Side-chain substitutions in a nanobody designed against archaeal uS19

The target was the archaeal small ribosomal subunit protein uS19. All structures and binding effects described here were computed, not measured.

Target sequence: MTNEENLEVEVRKKEQTFRGKTLEELKALDVREFANLLSSNRKRNVLRNFQEHEKFLSLVKKRTKKPIRTHKRDMVILPGLVGLKINIYNGKEFVSTEITFEMLGHKFGEFAVTRTKTKHSKEEKAGKNKKEVKK

Starting nanobody, numbered sequentially along its chain: EVQLVESGGGLVQPGGSLRLSCAASGFSVLLYNLSWVRQAPGKGLEWIGRIPVFGPITYNPSLKSLVTISRDNSKNTLYLQMNSLRAEDTATYYCARVRGVSRFLGDIWGQGTTVTVSS

Co-folded model of the target and the binder:
Amino acid sequence: MTNEENLEVEVRKKEQTFRGKTLEELKALDVREFANLLSSNRKRNVLRNFQEHEKFLSLVKKRTKKPIRTHKRDMVILPGLVGLKINIYNGKEFVSTEITFEMLGHKFGEFAVTRTKTKHSKEEKAGKNKKEVKK
Amino acid sequence: EVQLVESGGGLVQPGGSLRLSCAASGFSVLLYNLSWVRQAPGKGLEWIGRIPVFGPITYNPSLKSLVTISRDNSKNTLYLQMNSLRAEDTATYYCARVRGVSRFLGDIWGQGTTVTVSS
Repeated sequence: MTNEENLEVEVRKKEQTFRGKTLEELKALDVREFANLLSSNRKRNVLRNFQEHEKFLSLVKKRTKKPIRTHKRDMVILPGLVGLKINIYNGKEFVSTEITFEMLGHKFGEFAVTRTKTKHSKEEKAGKNKKEVKK
Repeated sequence: EVQLVESGGGLVQPGGSLRLSCAASGFSVLLYNLSWVRQAPGKGLEWIGRIPVFGPITYNPSLKSLVTISRDNSKNTLYLQMNSLRAEDTATYYCARVRGVSRFLGDIWGQGTTVTVSS
């Protein structure tokens, strides 16, 4: 390994990884290979919804001037979407969201808050942690 | 059941153009990484380009100005447009479903289509 390659790795020690892979490595995967890096529930979501991912990827790859929109709040965010601005439906309107690396493997709906009666009842003072075992 | 079938090969004159097709069945070309590869008579495999699920199409630098890879999702078909063909472009052309960043490691290969560039 050359000094240049070693320095590049060290300079990028803050480089984000997902399951031990950089964004470049994740973009080298296909959809099935990426799904294998996810939790069982998210993996099943991706594999069960292959047609929806195909349709959405087709829309994204058209390279049109039109905004990218989706109503599919349950769709898992794939590596190819990082850096794109996507309008996600929240039940009333489309919320413009720039897809970041930290959003990989999450679902679109997590980033387009549903605007109903009150937001606070969903996150705090509900008296429970997120359905987890103690500690 | 899963297969790739190339077509569009034939005899073409030097300077001509040709578009090859790679029809996929049993899987979606949008959801897998694919490559075009060629093999001239008596020579080894030469990678032409790779069309990934995520990110841009990449090409062999020595061929980049002469070829264009594209995809028609409605037909589940990959294309290779070749221009300014020369005798050295005479080869059997293959498409392959590849894993990761591999240029040649394919789990599904087509049978190939032959292009002959001759006067």

The starting design sat against a largely helical surface, mainly through its first two binding loops. In CDR1, Ser28, Leu30 and Leu31 gathered around target Glu54. In CDR2, Phe54 lay between the target stretches Lys27 to Val31 and Leu78 to Gly80. Binder Asn33 and Arg50 hydrogen-bonded to the backbone of target Ala28, a residue that CDR3 also touched. Each variant was compared with the best design so far, called the reference.

Variant 1. Binder glycine 55, a CDR2 residue with no lasting target contact, was changed to glutamate. The variant came out ahead in the prediction and became the reference. Glu55 rested against target Lys27, so the gain probably came from added contact, perhaps helped by the opposite charges.

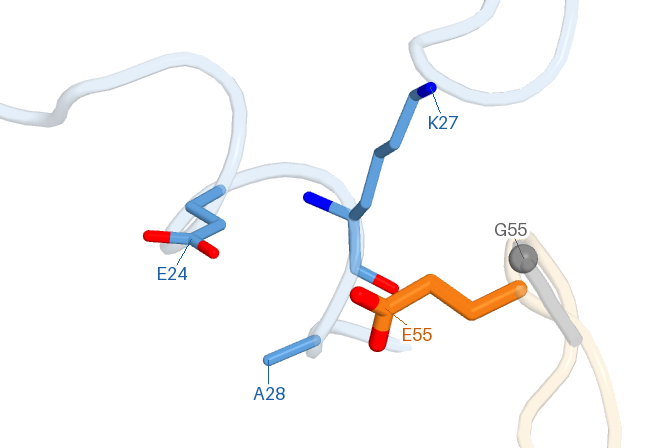
Binder glycine 55 to glutamate near target Glu24, Lys27 and Ala28, with the old residue gray, the new one orange and target residues blue. In every panel, a dashed line is a polar contact in that particular model; the description keeps to bonds found in a majority of the models.

Variant 2. Changing binder arginine 50 to valine replaced a side chain that hydrogen-bonded to the backbone of target Ala28. The modelled interaction got weaker, and Arg50 stayed. Valine made no consistent contact, presumably because its side chain is short and cannot donate a hydrogen bond.

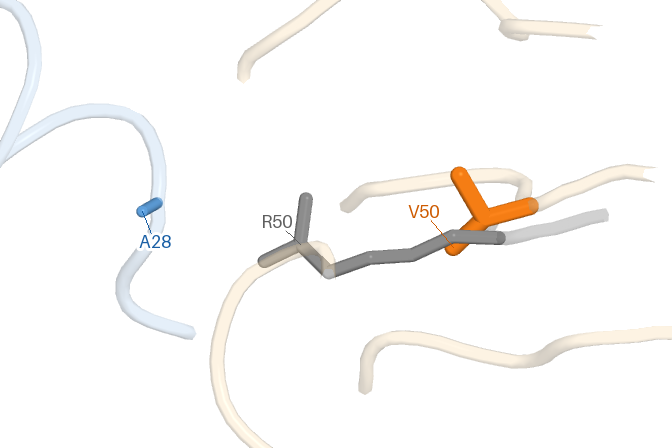
Binder arginine 50 to valine, with target Ala28.

Variant 3. Binder phenylalanine 54, which touched target Lys27, Leu29, Asp30, Val31, Leu78, Pro79 and Gly80, was changed to lysine. By the model, this variant was far less likely to bind, and it was set aside. It could not be placed reliably on the target, plausibly because a charged amine suited this largely nonpolar patch poorly.

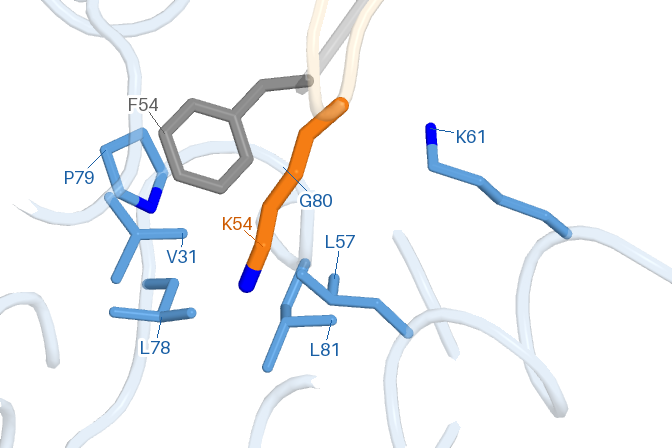
Binder phenylalanine 54 to lysine, laid onto the earlier pose, with target Val31, Leu57, Lys61 and Leu78 to Leu81.

Variant 4. The substitution was binder serine 28 to tyrosine. The serine had touched and hydrogen-bonded to target Glu54. The modelled interaction got much stronger, making this the new reference. Tyr28 lay against target Phe50, Gln51 and Glu54, suggesting that a broad ring on the helix was worth more than the serine's bond. Elsewhere, binder Leu30 reached target Leu57, and target Arg32 traded a hydrogen bond with binder Tyr32 for a salt bridge with binder Asp107.

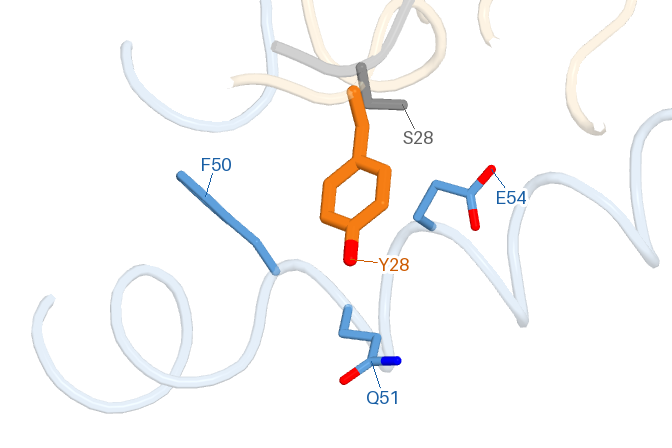
Binder serine 28 to tyrosine, with target Phe50, Gln51 and Glu54.

Variant 5. Binder phenylalanine 54, now touching target Lys27, Leu29 and Leu78 to Gly80, was changed to methionine. The result was far inferior by the score, so the reference held. No dependable binding arrangement emerged. Methionine is nonpolar but flexible, which suggests that the site also needed the shape of a ring.

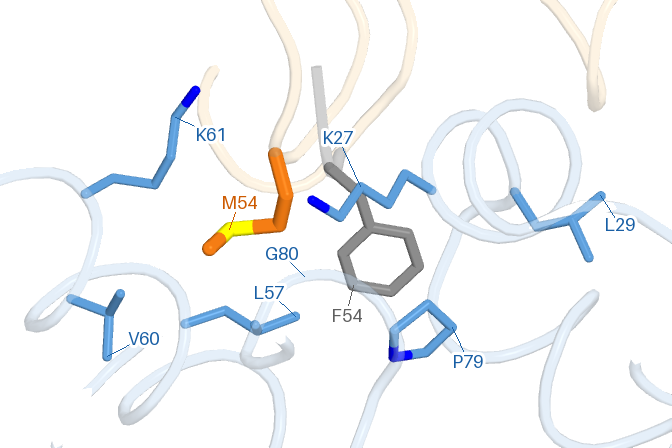
Binder phenylalanine 54 to methionine, with target residues including Lys27, Leu29, Leu57 and Pro79.

Variant 6. Binder tyrosine 28, lying on target Phe50, Gln51 and Glu54, was changed to asparagine. This variant came out far behind in the prediction and was dropped. Asn28 found no steady partner, and binder Leu30 left target Leu57, Ser58 and Lys61 for Phe50. The small amide apparently could not replace the ring, despite new contacts in CDR2.

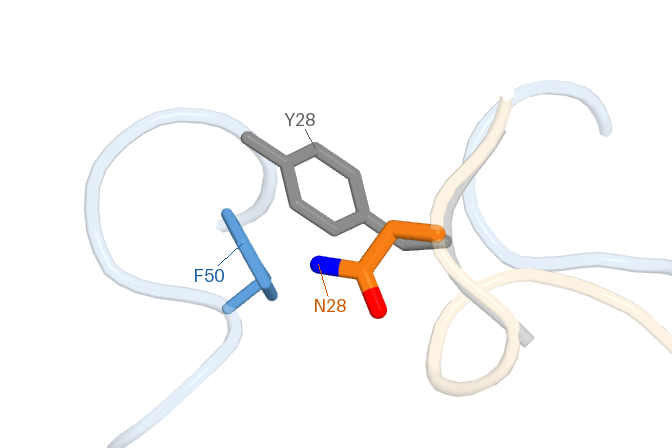
Binder tyrosine 28 to asparagine near target Phe50, with the old binder laid onto the new pose.

Variant 7. Binder arginine 50, hydrogen-bonded to the backbone of target Ala28, was changed to aspartate. Binding became far less likely by the model, and the reference was unchanged. The variant had no trustworthy placement. Aspartate is short and negative, and probably could not stand in for a long hydrogen-bond donor.

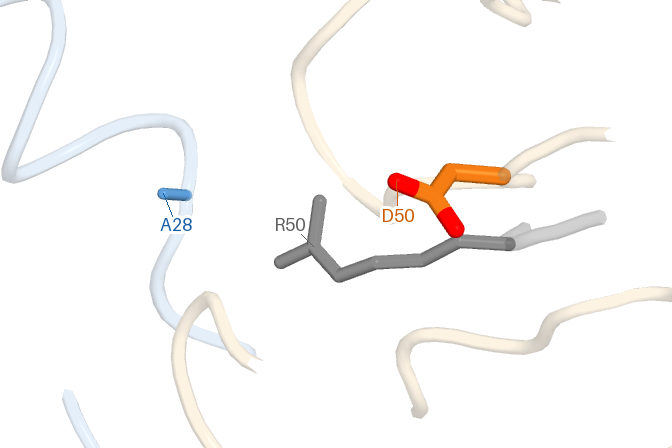
Binder arginine 50 to aspartate, with target Ala28.

Variant 8. The same partner of target Ala28, binder arginine 50, was changed to lysine. The prediction put this variant far behind, and arginine was retained. How it would sit was uncertain. Positive charge alone seemed insufficient, perhaps because lysine lacks arginine's reach and bonding geometry, although the contacts did not explain why valine had cost less.

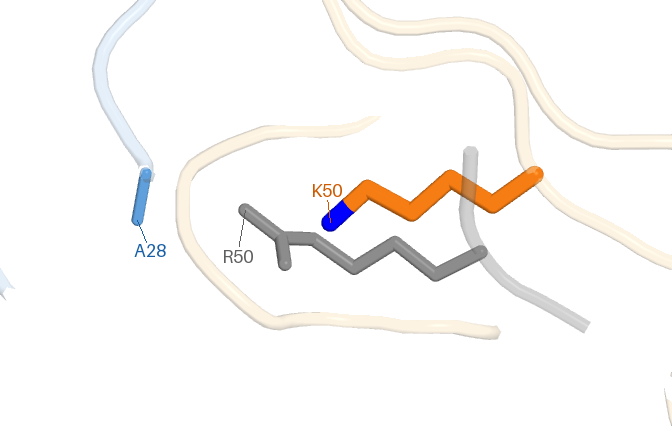
Binder arginine 50 to lysine, with target Ala28.

Variant 9. Binder phenylalanine 54, in contact with target Lys27, Leu29 and Leu78 to Gly80, was changed to tryptophan. The variant was superior by the score and took over as the reference. On the target, Trp54 kept Lys27, Leu78 and Gly80, while exchanging Leu29 and Pro79 for Leu57 and Leu81. The larger ring system likely fitted better among these leucines.

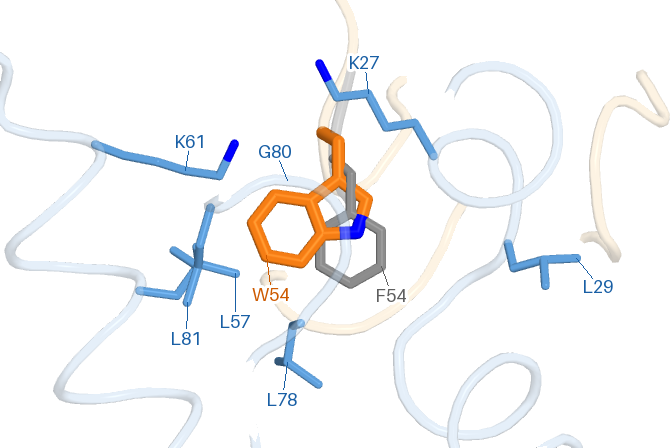
Binder phenylalanine 54 to tryptophan, with target residues including Lys27, Leu57, Leu78 and Leu81.

Variant 10. Binder leucine 31 was changed to phenylalanine. The leucine had touched target Val31, Phe50, His53 and Glu54, with a backbone-to-backbone hydrogen bond to that valine. The modelled interaction got much weaker, so leucine stayed. Phe31 kept those contacts and added target Leu57, while binder Trp54 lost target Leu81 and gained Pro79 and a bond to the Leu29 backbone. The added bulk may have crowded the tryptophan, since both rings reached toward the same target leucine.

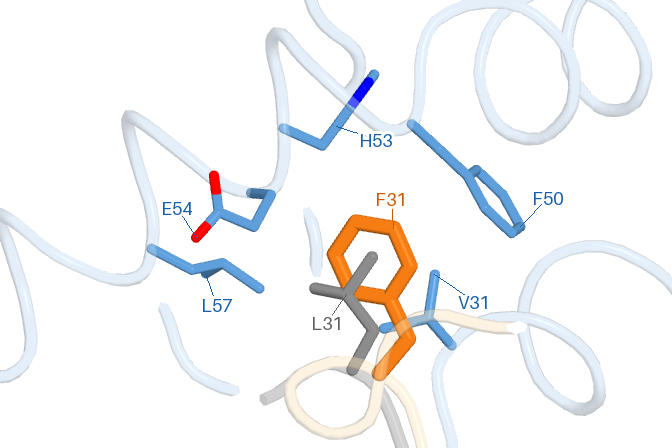
Binder leucine 31 to phenylalanine, with target Val31, Phe50, His53, Glu54 and Leu57.

Variant 11. Binder asparagine 33, which hydrogen-bonded to the backbone of target Ala28, was changed to lysine. Far inferior by the score, the variant was not kept. No convincing complex was predicted. A long, charged side chain may not have fitted where the compact amide met the target backbone.

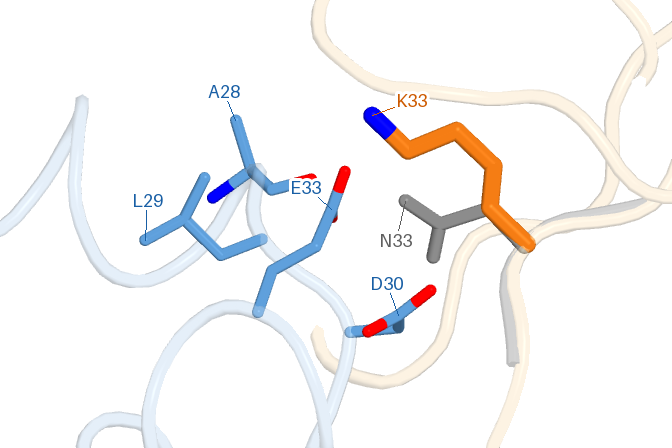
Binder asparagine 33 to lysine, laid onto the earlier pose, with target Ala28, Leu29, Asp30 and Glu33.

Variant 12. Binder leucine 30, which lay along target Glu54, Leu57, Ser58 and Lys61, was changed to glutamate. The variant fell far behind in the prediction, leaving the reference in place. Glu30 hydrogen-bonded to target Ser58 and formed a salt bridge with target Lys62, but the nanobody shifted. Binder Tyr28 lost target Phe50 and Gln51, and binder Leu31 lost its backbone bond. The new contacts apparently did not repay those losses.

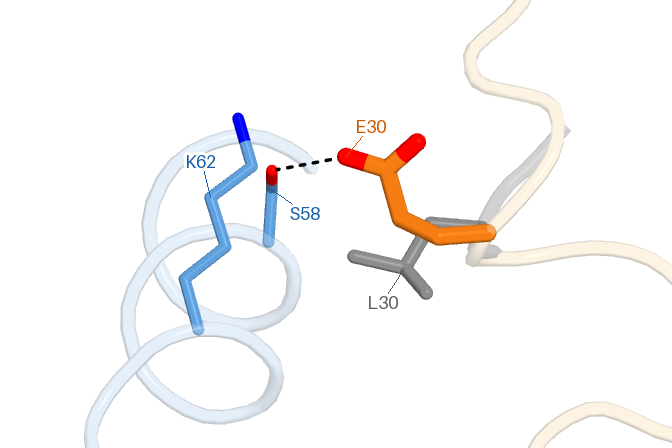
Binder leucine 30 to glutamate near target Ser58 and Lys62, with the old binder laid onto the new pose.

Variant 13. In CDR3, binder glycine 100, whose backbone hydrogen-bonded to target Glu33, was changed to histidine. The model made binding far less likely, and glycine remained. The variant's position on the target was unresolved. Possibly the loop needed glycine's flexibility or had no room for a side chain.

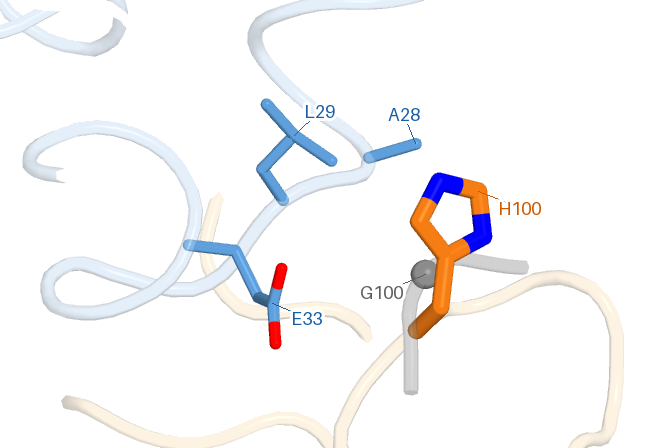
Binder glycine 100 to histidine, with target Ala28, Leu29 and Glu33.

Variant 14. Binder tyrosine 28, resting on target Phe50, Gln51 and Glu54, was changed back to serine. The modelled interaction weakened greatly, and the reference stood. Ser28 regained its hydrogen bond to target Glu54, while target Arg32 switched from binder Asp107 back to binder Tyr32. This mirrored variant 4, suggesting that the tyrosine ring still mattered with binder Trp54 present.

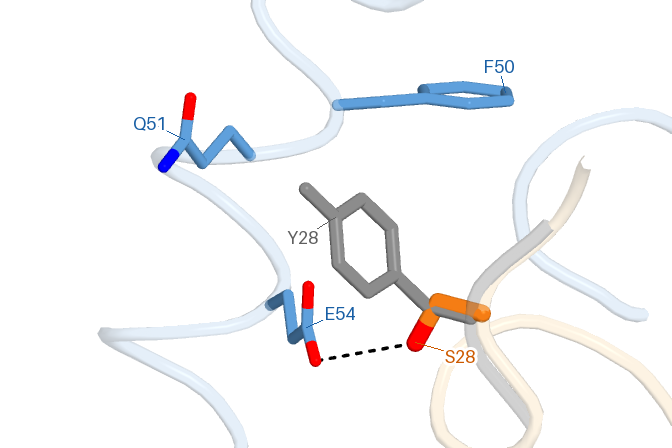
Binder tyrosine 28 to serine, with target Phe50, Gln51 and Glu54.

Variant 15. Binder leucine 30, set against target Glu54, Leu57, Ser58 and Lys61, was changed to tyrosine. By the score this was far inferior, and it was discarded. Tyr30 settled on target Phe50 and Glu54, while binder Tyr28 lost its contacts with that helix. The two rings probably competed for one surface.

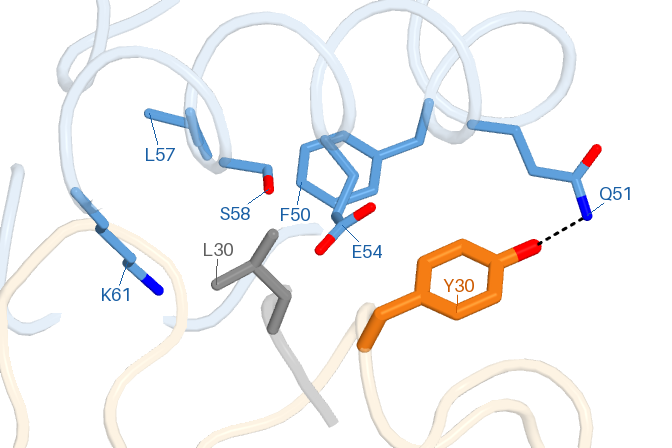
Binder leucine 30 to tyrosine, with target Phe50, Gln51, Glu54, Leu57, Ser58 and Lys61.

The best design overall was variant 9, which combined serine 28 to tyrosine, phenylalanine 54 to tryptophan and glycine 55 to glutamate. It came out far ahead of the start in the prediction, with a confidently modelled interface.

Final sequence: EVQLVESGGGLVQPGGSLRLSCAASGFYVLLYNLSWVRQAPGKGLEWIGRIPVWEPITYNPSLKSLVTISRDNSKNTLYLQMNSLRAEDTATYYCARVRGVSRFLGDIWGQGTTVTVSS

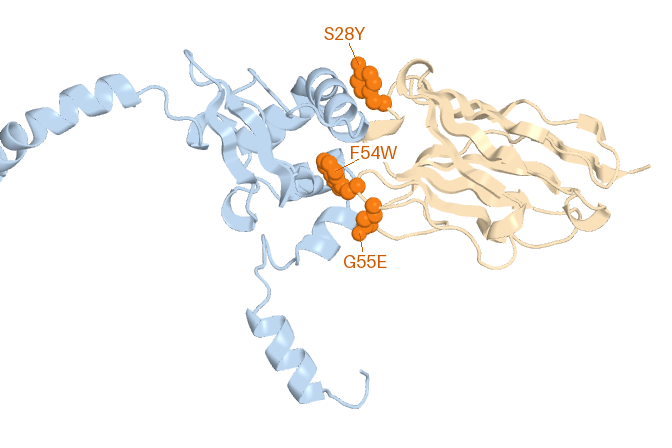
The final complex, with the target pale blue, the binder pale orange and side chains that differ from the start as orange spheres.

Against this target, the predictions favored aromatic rings at two binder positions: tyrosine at 28, on the helix around target Phe50, and tryptophan at 54, among target Leu57, Leu78 and Leu81. They also favored medium-sized nonpolar leucines at binder positions 30 and 31, and glutamate over glycine at 55, beside target Lys27. Binder Asn33 and Gly100 supplied hydrogen bonds and were best left alone. So was binder Arg50, although its bond to target Ala28 was not evident in the final complex.

The predictions disfavored small polar residues at binder position 28, lysine or methionine at 54, bulky rings at 30 or 31, charged replacements at 30 or 33, and histidine at 100. New contacts, even a salt bridge, brought no predicted benefit when they came at the expense of the binder's aromatic packing.